# Fitting a nanobody to a NADAR domain

A tyrosine on one of the target's helices, flanked by an arginine one turn earlier and an isoleucine one turn later, is the landmark of this site. The target is a NADAR domain-containing protein from Cellvibrionaceae, and the binder is a 120-residue nanobody. Every structure and outcome here is a computed prediction, untested by experiment.

Target sequence: MFAHNTEFEHAIAFSRFDAAHFLSTHAQSSFELEGQCWTSAEHYYQTMKYVNTAYAQRIAAAPSAQEAYRLGNVWWRRKRADFKTVRKTLMTRAIYSIAIQNNDVASALLETGDQLIIENSAYQHFWGIGRDQRGENQLGNIWMDVRQKLREKSQQAQGE

Starting nanobody: DVQLVESGGGLVQPGGSLRLSCAASGDIPSIYARGWYRQAPGKQRELVATIYSLGRTNYADSVKGRFTISRDNAKNTVYLQMNSLRPEDTAVYYCNAERFGGDMDFDDYWGQGTLVTVSS

Backbone model:
């Protein structure tokens, strides 16, 4: 185990895979995005790997975020060529849409104050901190950026 | 760029009704969301209502059942119908439009505001 980082001692931790946690992309926080209704961030994210294909429609219709995740991670299906380049943008759009379209999520997120938010499942090195606590934590970073954006919308507009 | 102009504010008695309008001009097809926020004296600005491209709406709990957001795409205009008004609804009401501006940037456009006063 990598040496403990003291900033993680006060962090809000969640797993991408814990559908009961409001920060999880598996949570059933529905939203409208790009002309379609989505059951979870995971449905959107996994569907967008195969945009403009019949397989994407199957993922979008999956009965759960877990099934959408499974369908989106089959090794024999070719993803869109630019997926690695756009994946953070795609996840950001889903998460922002969830936060602004679901008042309970927005309120819970704002209640986290300035605490660090981390995704801490064992094998999420890009999206979380991973087992060794050396991951990029991009899912946590997105939530913290969305939290800040919600605060900015509460401020009076000046010279917009 | 998107420009927003509100209208319809004024003085109304408790229990009364008022309809706000927000006309938009500029790059309309890029707009993700249209909405209304309000700011009472001494308070932070708060969400009132938002409408999205397929017609999904979101309301603050304090206005559910009393306020209705709607739109007229031919006029590029969003409306806020405010019924059963209470003194605590007194605020400057701002219309809002939003588009994704890039990775983590979410561009907000704001009108200049229209005052709603609910008092005897």

Numbering runs sequentially along each chain, without an antibody scheme. The site spans a helix carrying Tyr96, Ile100 and Gln101, a strand carrying Glu32, and another helix carrying Lys149 and Lys153. Swaps are always in the binder. Each variant is made from and compared with the reference, the best design so far.

## Variant 1

Is Gly55Trp with Phe106Leu harmful or helpful to the complex? Very harmful, in the prediction.

In CDR3, Phe106 lies against target Thr92 and Tyr96 and hydrogen-bonds through its backbone to Lys149. In CDR2, Gly55 grazes target Glu32. Neither replacement holds a steady contact, the pose shifts, and binder Arg56 loses hydrogen bonds to target Glu32 and Gln101. A bulky tryptophan may disturb CDR2, but the swaps cannot be separated here.

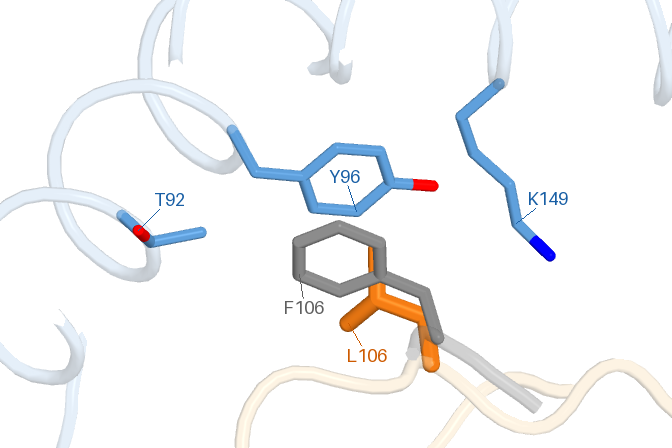
Phe106Leu beside target Thr92, Tyr96 and Lys149, with the old side chain gray, the new one orange and target residues blue. In every panel, a dashed line is a polar contact in that particular model; a bond that most other predictions lack is treated as absent in the text.

## Variant 2

Which way does predicted affinity move with Ser53Lys and Phe100Trp? Downward.

Lysine in CDR2 keeps the backbone hydrogen bond to target Glu32 but loses the one from serine's hydroxyl. Tryptophan in CDR3 meets target Leu33 and Arg93, as phenylalanine does, so its larger ring finds no new partner. Binder Asp103 gains contact with target Thr89, while binder Phe106 leaves Thr92. Either swap could be responsible.

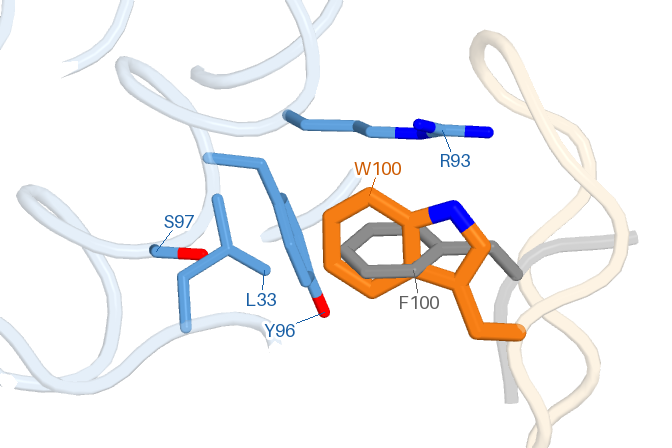
Phe100Trp with target Leu33, Arg93, Tyr96 and Ser97.

## Variant 3

Is Tyr52Phe expected to give a better, worse or equivalent binder? A better one, and it becomes the reference.

In CDR2, Tyr52 rests on target Ile100 and Gln101 and hydrogen-bonds to the Ile100 backbone. Phenylalanine keeps the packing and gives up the bond. The contacts alone do not explain the gain, though a hydroxyl may cost more to strip of water than its bond repays.

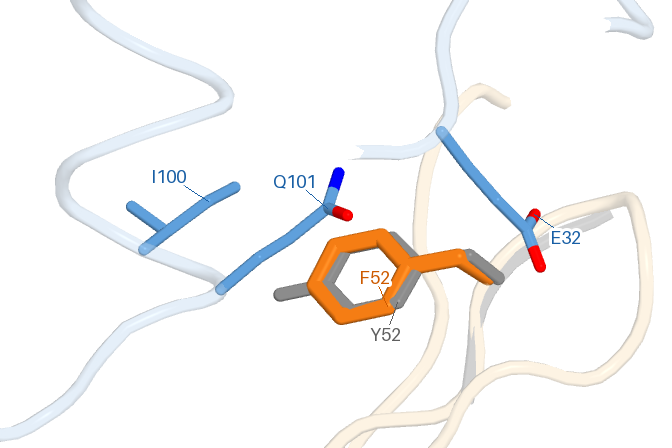
Tyr52Phe with target Glu32, Ile100 and Gln101.

## Variant 4

Do Glu98Met, Met104Val, Phe106Leu and Asp107Asn together push predicted affinity up or down? Far down.

All lie in CDR3. In the reference, Glu98 hydrogen-bonds to target Tyr96 and pairs with Lys153. Met104 reaches target Lys88, Thr92, Ile142 and Asp145, Phe106 covers Thr92, Tyr96 and Lys149, and Asp107 has no lasting partner. The variant cannot be placed reliably, so its contacts are unknown. A short, branched valine might lack methionine's reach, but no swap is isolated.

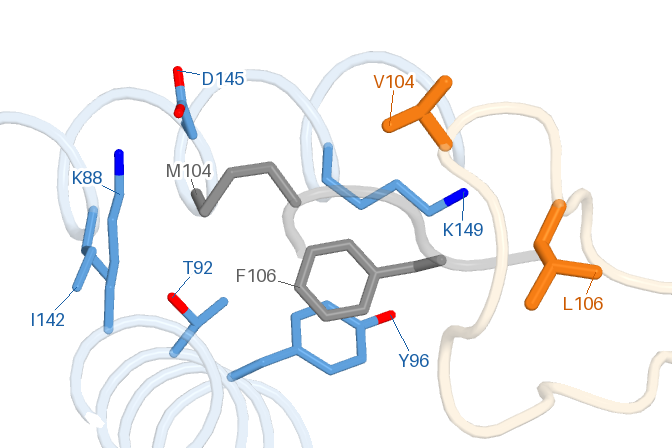
Met104Val and Phe106Leu overlaid on the earlier design's pose, with target Lys88, Thr92, Tyr96, Ile142, Asp145 and Lys149.

## Variant 5

What binding outcome is expected from Arg56His? Likely impaired relative to the reference.

From CDR2, Arg56 hydrogen-bonds to target Ser30, Gln101 and Asn102, and through its backbone to Glu32. Histidine still touches target Glu32 and Gln101 but makes none of these bonds, and a new salt bridge from binder Glu98 to target Lys149 does not compensate. Arginine's length and many donors probably let it tie these separate stretches of the target together.

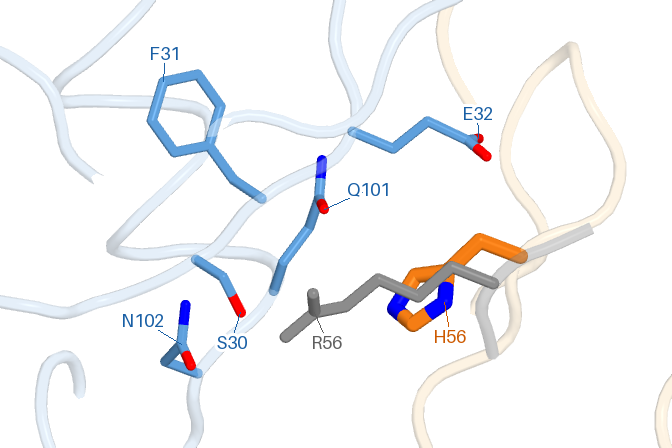
Arg56His with target Ser30, Phe31, Glu32, Gln101 and Asn102.

## Variant 6

Does Ser53Arg improve, impair or maintain predicted binding? It likely maintains it, and the reference stays.

Both residues hold target Glu32 through their backbone, and arginine forms no salt bridge despite the nearby acid. Elsewhere, binder Trp110 gains a hydrogen bond to target Gln156 and binder Phe100 leaves target Tyr96. This tolerance of a long cation hints that the tryptophan was the costlier swap in variant 2, although the backgrounds differ.

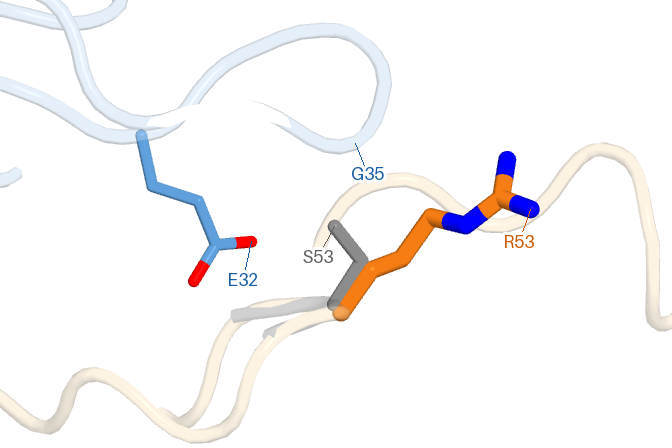
Ser53Arg with target Glu32 and Gly35.

## Variant 7

Would Gly55Asp help or harm the modelled complex? Neither; it is roughly neutral and is not kept.

Glycine's backbone hydrogen bond to target Glu32 gives way to a glancing contact. That bond seems dispensable, and the aspartate probably stays far enough from the target's acid to avoid much repulsion.

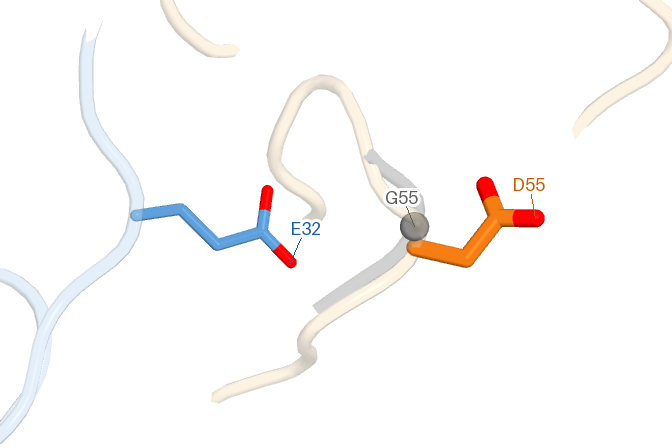
Gly55Asp beside target Glu32.

## Variant 8

Where does predicted affinity go with Leu54Arg, Arg56Asn, Tyr59Asn and Asp108Gln? Sharply downward.

In the reference's CDR2, Leu54 nestles against target Glu32, Gly35 and Gln36, Arg56 supplies its hydrogen-bond network, and the Tyr59 backbone bonds to target Asn103. In CDR3, Asp108 forms salt bridges with target Lys149 and Lys153. No trustworthy pose emerges for the variant. Shortening the arginine and neutralizing the aspartate are both plausible causes.

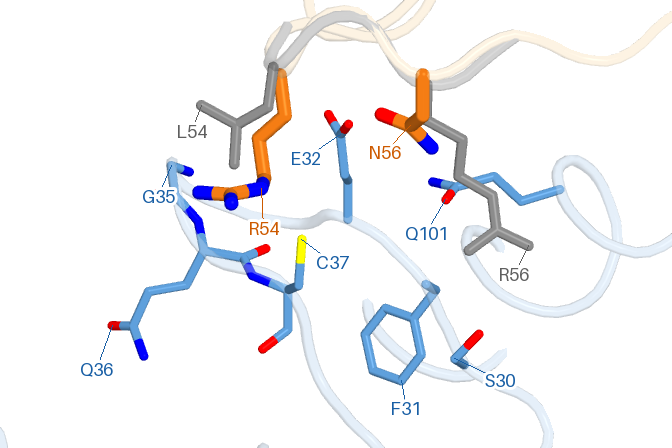
Arg56Asn and Leu54Arg overlaid on the earlier design's pose, with target Ser30, Glu32, Gly35, Gln36 and Gln101.

## Variant 9

Do Arg56Asn, Phe100Met, Asp103Gly and Phe106Tyr make a better, worse or equivalent binder? A worse one, by prediction.

Asn56 merely touches target Glu32, without arginine's hydrogen bonds. Met100 keeps target Arg93 but loses Leu33 and Tyr96. Gly103 gives up a hydrogen bond to target Thr89, and Tyr106 keeps target Tyr96 and the backbone bond to Lys149 but leaves Thr92. The losses at 56 echo variant 5, though contacts thin at every changed position.

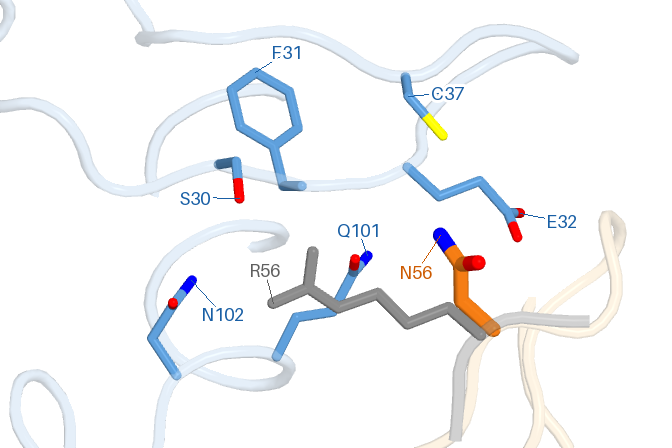
Arg56Asn with target Ser30, Glu32, Gln101 and Asn102.

## Variant 10

Should we expect Asn58His to push affinity up or down? Down, by a wide margin.

In CDR2, Asn58 hydrogen-bonds to target Asn103 and the Ile100 backbone. Histidine instead leans on target Gln101 and bonds to its backbone, while binder Arg56 loses its hold on that residue. The ring seems to compete with the arginine. New framework contacts from Tyr37 and Trp110 to target Lys153 do not offset this.

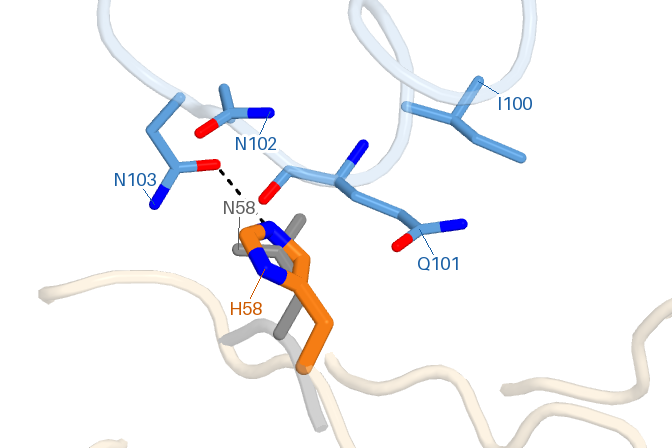
Asn58His with target Ile100, Gln101, Asn102 and Asn103.

## Variant 11

How is binding expected to fare with Glu98Met and Phe106Leu? Likely improved, and this becomes the reference.

Met98 gives up glutamate's bonds to target Tyr96 and Lys153 and settles against Ile100. Leu106 leaves target Thr92 and also reaches Ile100, keeping Tyr96 and the backbone bond to Lys149. Binder Asp105 gains a salt bridge to that lysine. Covering the isoleucine with nonpolar side chains plausibly explains the gain, which belongs to the pair.

Variant 4 contains both swaps, so its drop traces to adding Met104Val, Asp107Asn or both. Suspicion in variant 1 also shifts toward Gly55Trp.

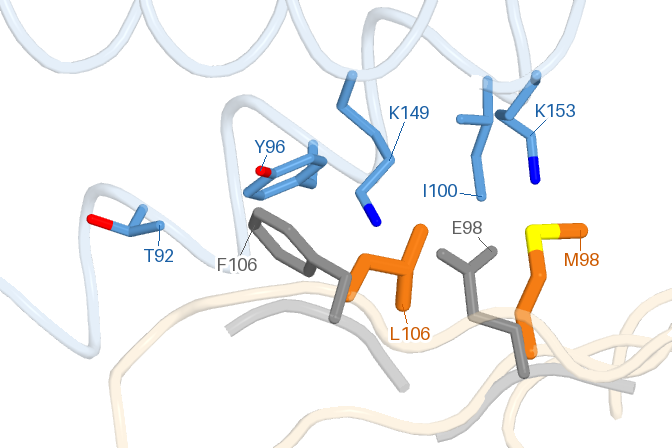
Phe106Leu and Glu98Met with target Thr92, Tyr96, Ile100, Lys149 and Lys153.

## Variant 12

Will Phe52Gly improve, impair or maintain modelled binding? It likely impairs it.

Removing the ring ends this position's contact with target Ile100 and Gln101, and glycine only brushes Glu32. Binder Arg56 also loses its bond to the target's Gln101 backbone. Read with variant 3, this suggests that the ring is the useful part of the original tyrosine.

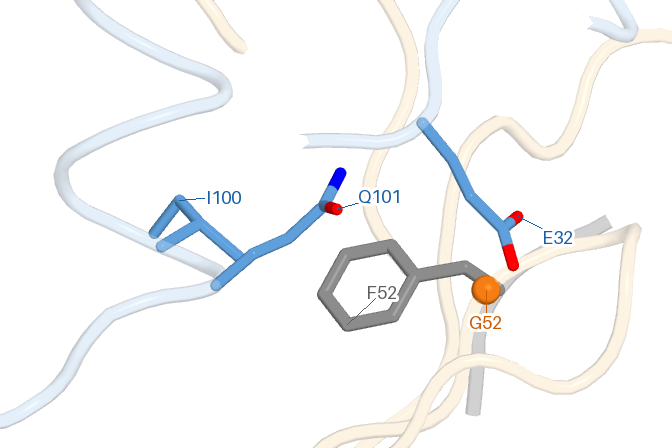
Phe52Gly with target Glu32, Ile100 and Gln101.

## Variant 13

On the current reference, is Asn58His harmful or helpful? It is predicted to be very harmful.

This time histidine keeps the hydrogen bond to target Asn103, but it again loses the Ile100 backbone and presses against Gln101. Binder Arg56 loses hydrogen bonds to target Ser30, Glu32 and Gln101. With the same result in two backgrounds, the compact amide appears to leave room that the arginine needs.

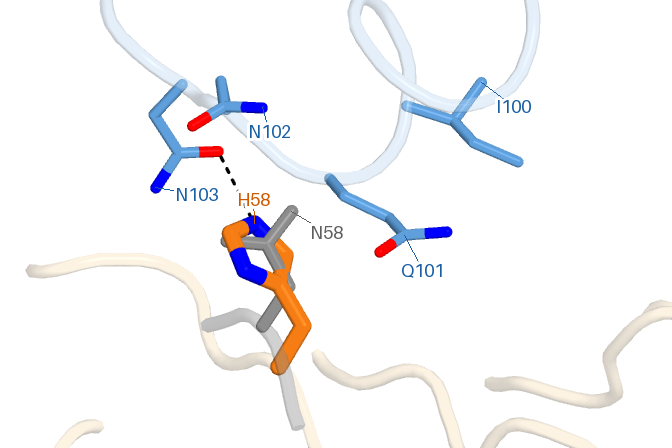
Asn58His beside target Ile100, Gln101, Asn102 and Asn103.

## Variant 14

In which direction do Ser53Asn, Asp103Gly, Met104Tyr and Asp107Ile move predicted affinity? Upward, making this the reference.

Asn53 keeps the backbone bond to target Glu32. Tyr104 lies along target Lys88 and Thr89, where methionine meets Lys88 and Thr92. Gly103, replacing an aspartate with no steady partner, skims target Thr89, and position 107 remains without a stable contact. Binder Gly101 gains a backbone hydrogen bond to target Arg93, while binder Asp105 loses its salt bridge. A more flexible CDR3 may seat better along the helix, but no single swap can take the credit.

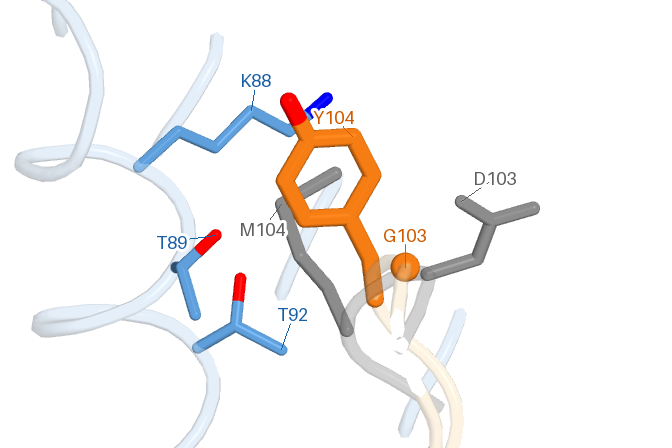
Met104Tyr and Asp103Gly with target Lys88, Thr89 and Thr92.

## Variant 15

Is the binder with Tyr32Glu, Phe52Pro, Leu54Tyr and Gly55Ser better, worse or equivalent? Much worse, according to the prediction.

In CDR1, Tyr32 touches target Leu33 and hydrogen-bonds to Ser97 and Gln101; glutamate loses those bonds and only grazes Leu33 and Glu34. Pro52 trades target Ile100 for Glu32, Tyr54 loses target Gln36, and Ser55 adds a backbone bond to target Glu32. Binder Leu106 also leaves target Ile100. Losing the rings at 32 and 52 is a plausible cause, though not an isolated one.

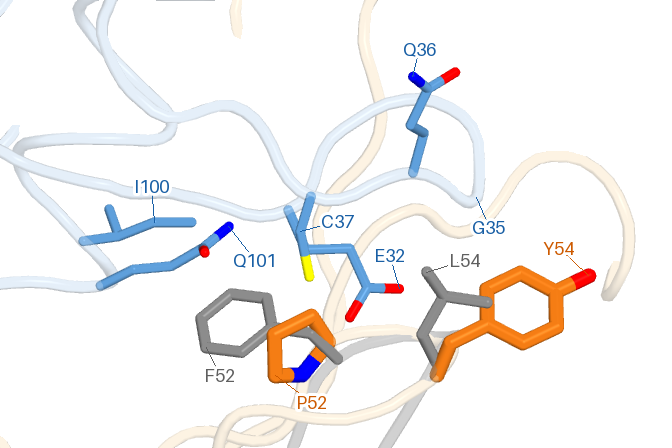
Leu54Tyr and Phe52Pro with target Glu32, Gly35, Gln36, Ile100 and Gln101.

## Variant 16

Do Asn58Lys and Asp108Thr raise or lower expected affinity? They lower it greatly.

The variant has no dependable placement on the target. Lysine replaces the small amide that bonds to target Ile100 and Asn103, while threonine removes the charge facing target Lys149 and Lys153. Either change could unseat the binder, and the histidine results already suggest little room at 58.

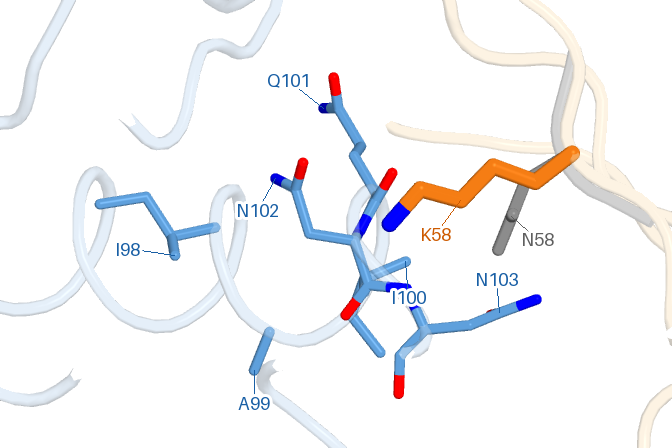
Asn58Lys overlaid on the earlier design's pose, with target Ile100, Gln101, Asn102 and Asn103.

## Variant 17

What is the expected outcome of Asp108Phe? Binding is likely much impaired relative to the reference.

Phenylalanine lies against target Lys149 and Lys153 but cannot form aspartate's salt bridges. Framework Arg45 loses its bond to the target's Lys153 backbone, and binder Met98 leaves target Ile100; new packing elsewhere does not make up for this. The lysines appear to need a countercharge, consistent with the drops in variants 8 and 16.

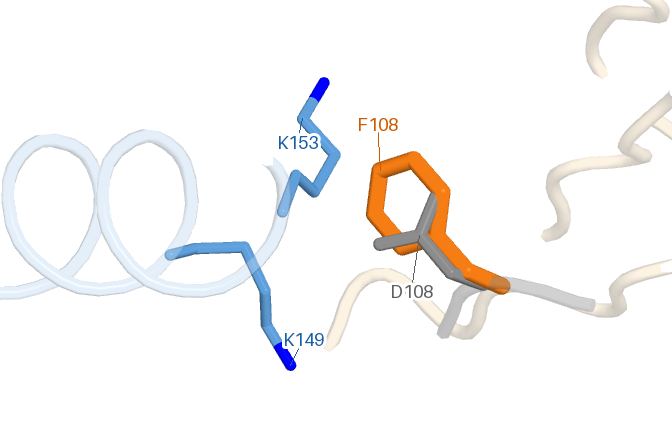
Asp108Phe with target Lys149 and Lys153.

## Variant 18

Do Phe52Glu and Phe100Trp improve, impair or maintain predicted binding? They likely impair it severely.

The nanobody adopts a different pose. Position 52 leaves target Ile100 and Gln101, its glutamate pairing with Lys88 but sitting near the like-charged Asp145. Trp100 leaves target Arg93 and spreads over Thr92, Tyr96, Asp145, Val146 and Lys149. A charge probably suits the Ile100 patch poorly, although tryptophan may contribute to the move.

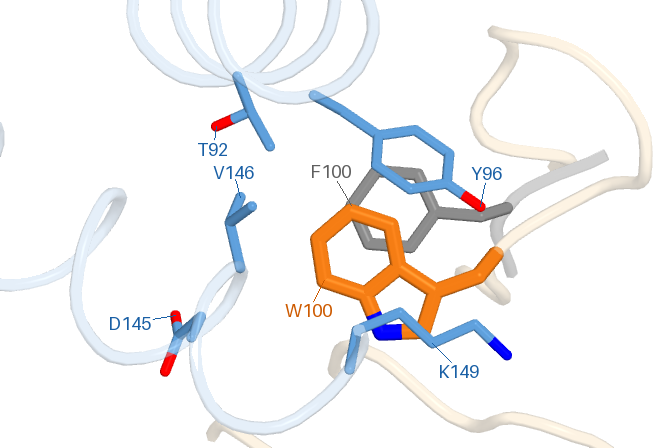
Phe100Trp with target Thr92, Tyr96, Asp145, Val146 and Lys149, the old binder overlaid on the new pose.

## What this target wants

The best design is variant 14, carrying Tyr52Phe, Ser53Asn, Glu98Met, Asp103Gly, Met104Tyr, Phe106Leu and Asp107Ile. It is predicted to bind far better than the start, with a confidently modelled interface.

Final nanobody: DVQLVESGGGLVQPGGSLRLSCAASGDIPSIYARGWYRQAPGKQRELVATIFNLGRTNYADSVKGRFTISRDNAKNTVYLQMNSLRPEDTAVYYCNAMRFGGGYDLIDYWGQGTLVTVSS

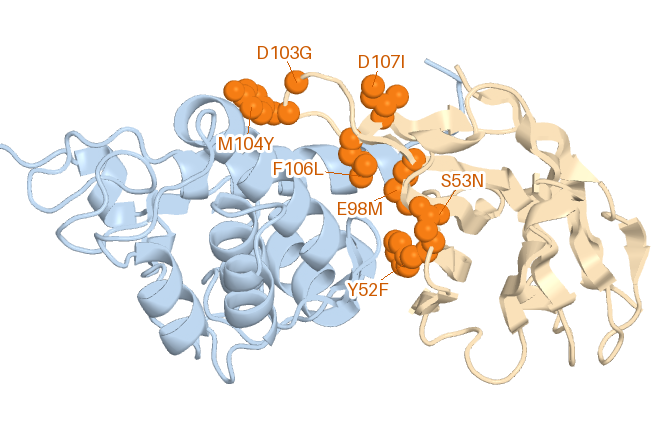
The whole final complex, with the target pale blue, the binder pale orange and side chains that differ from the start as orange spheres.

The predictions favor nonpolar cover over target Tyr96 and Ile100: phenylalanine at binder position 52, and methionine at 98 together with leucine at 106. Around that patch they favor specific polar partners, with binder Arg56 linking target Ser30 to Gln101, a compact Asn58 beside it, and Asp108 facing target Lys149 and Lys153.

The favored design also keeps binder Tyr32, Leu54 and Phe100 and gains Tyr104, though none is tested alone. Framework Arg45, never varied, holds the target backbone from Lys153 to Gln155. Binder positions 53 and 55 mainly offer backbone contacts and tolerate arginine and aspartate, respectively.

The predictions argue against removing the ring at 52, shortening 56, enlarging 58 or neutralizing 108. Tryptophan at 55 or 100 is also suspect, though it appears only alongside other swaps.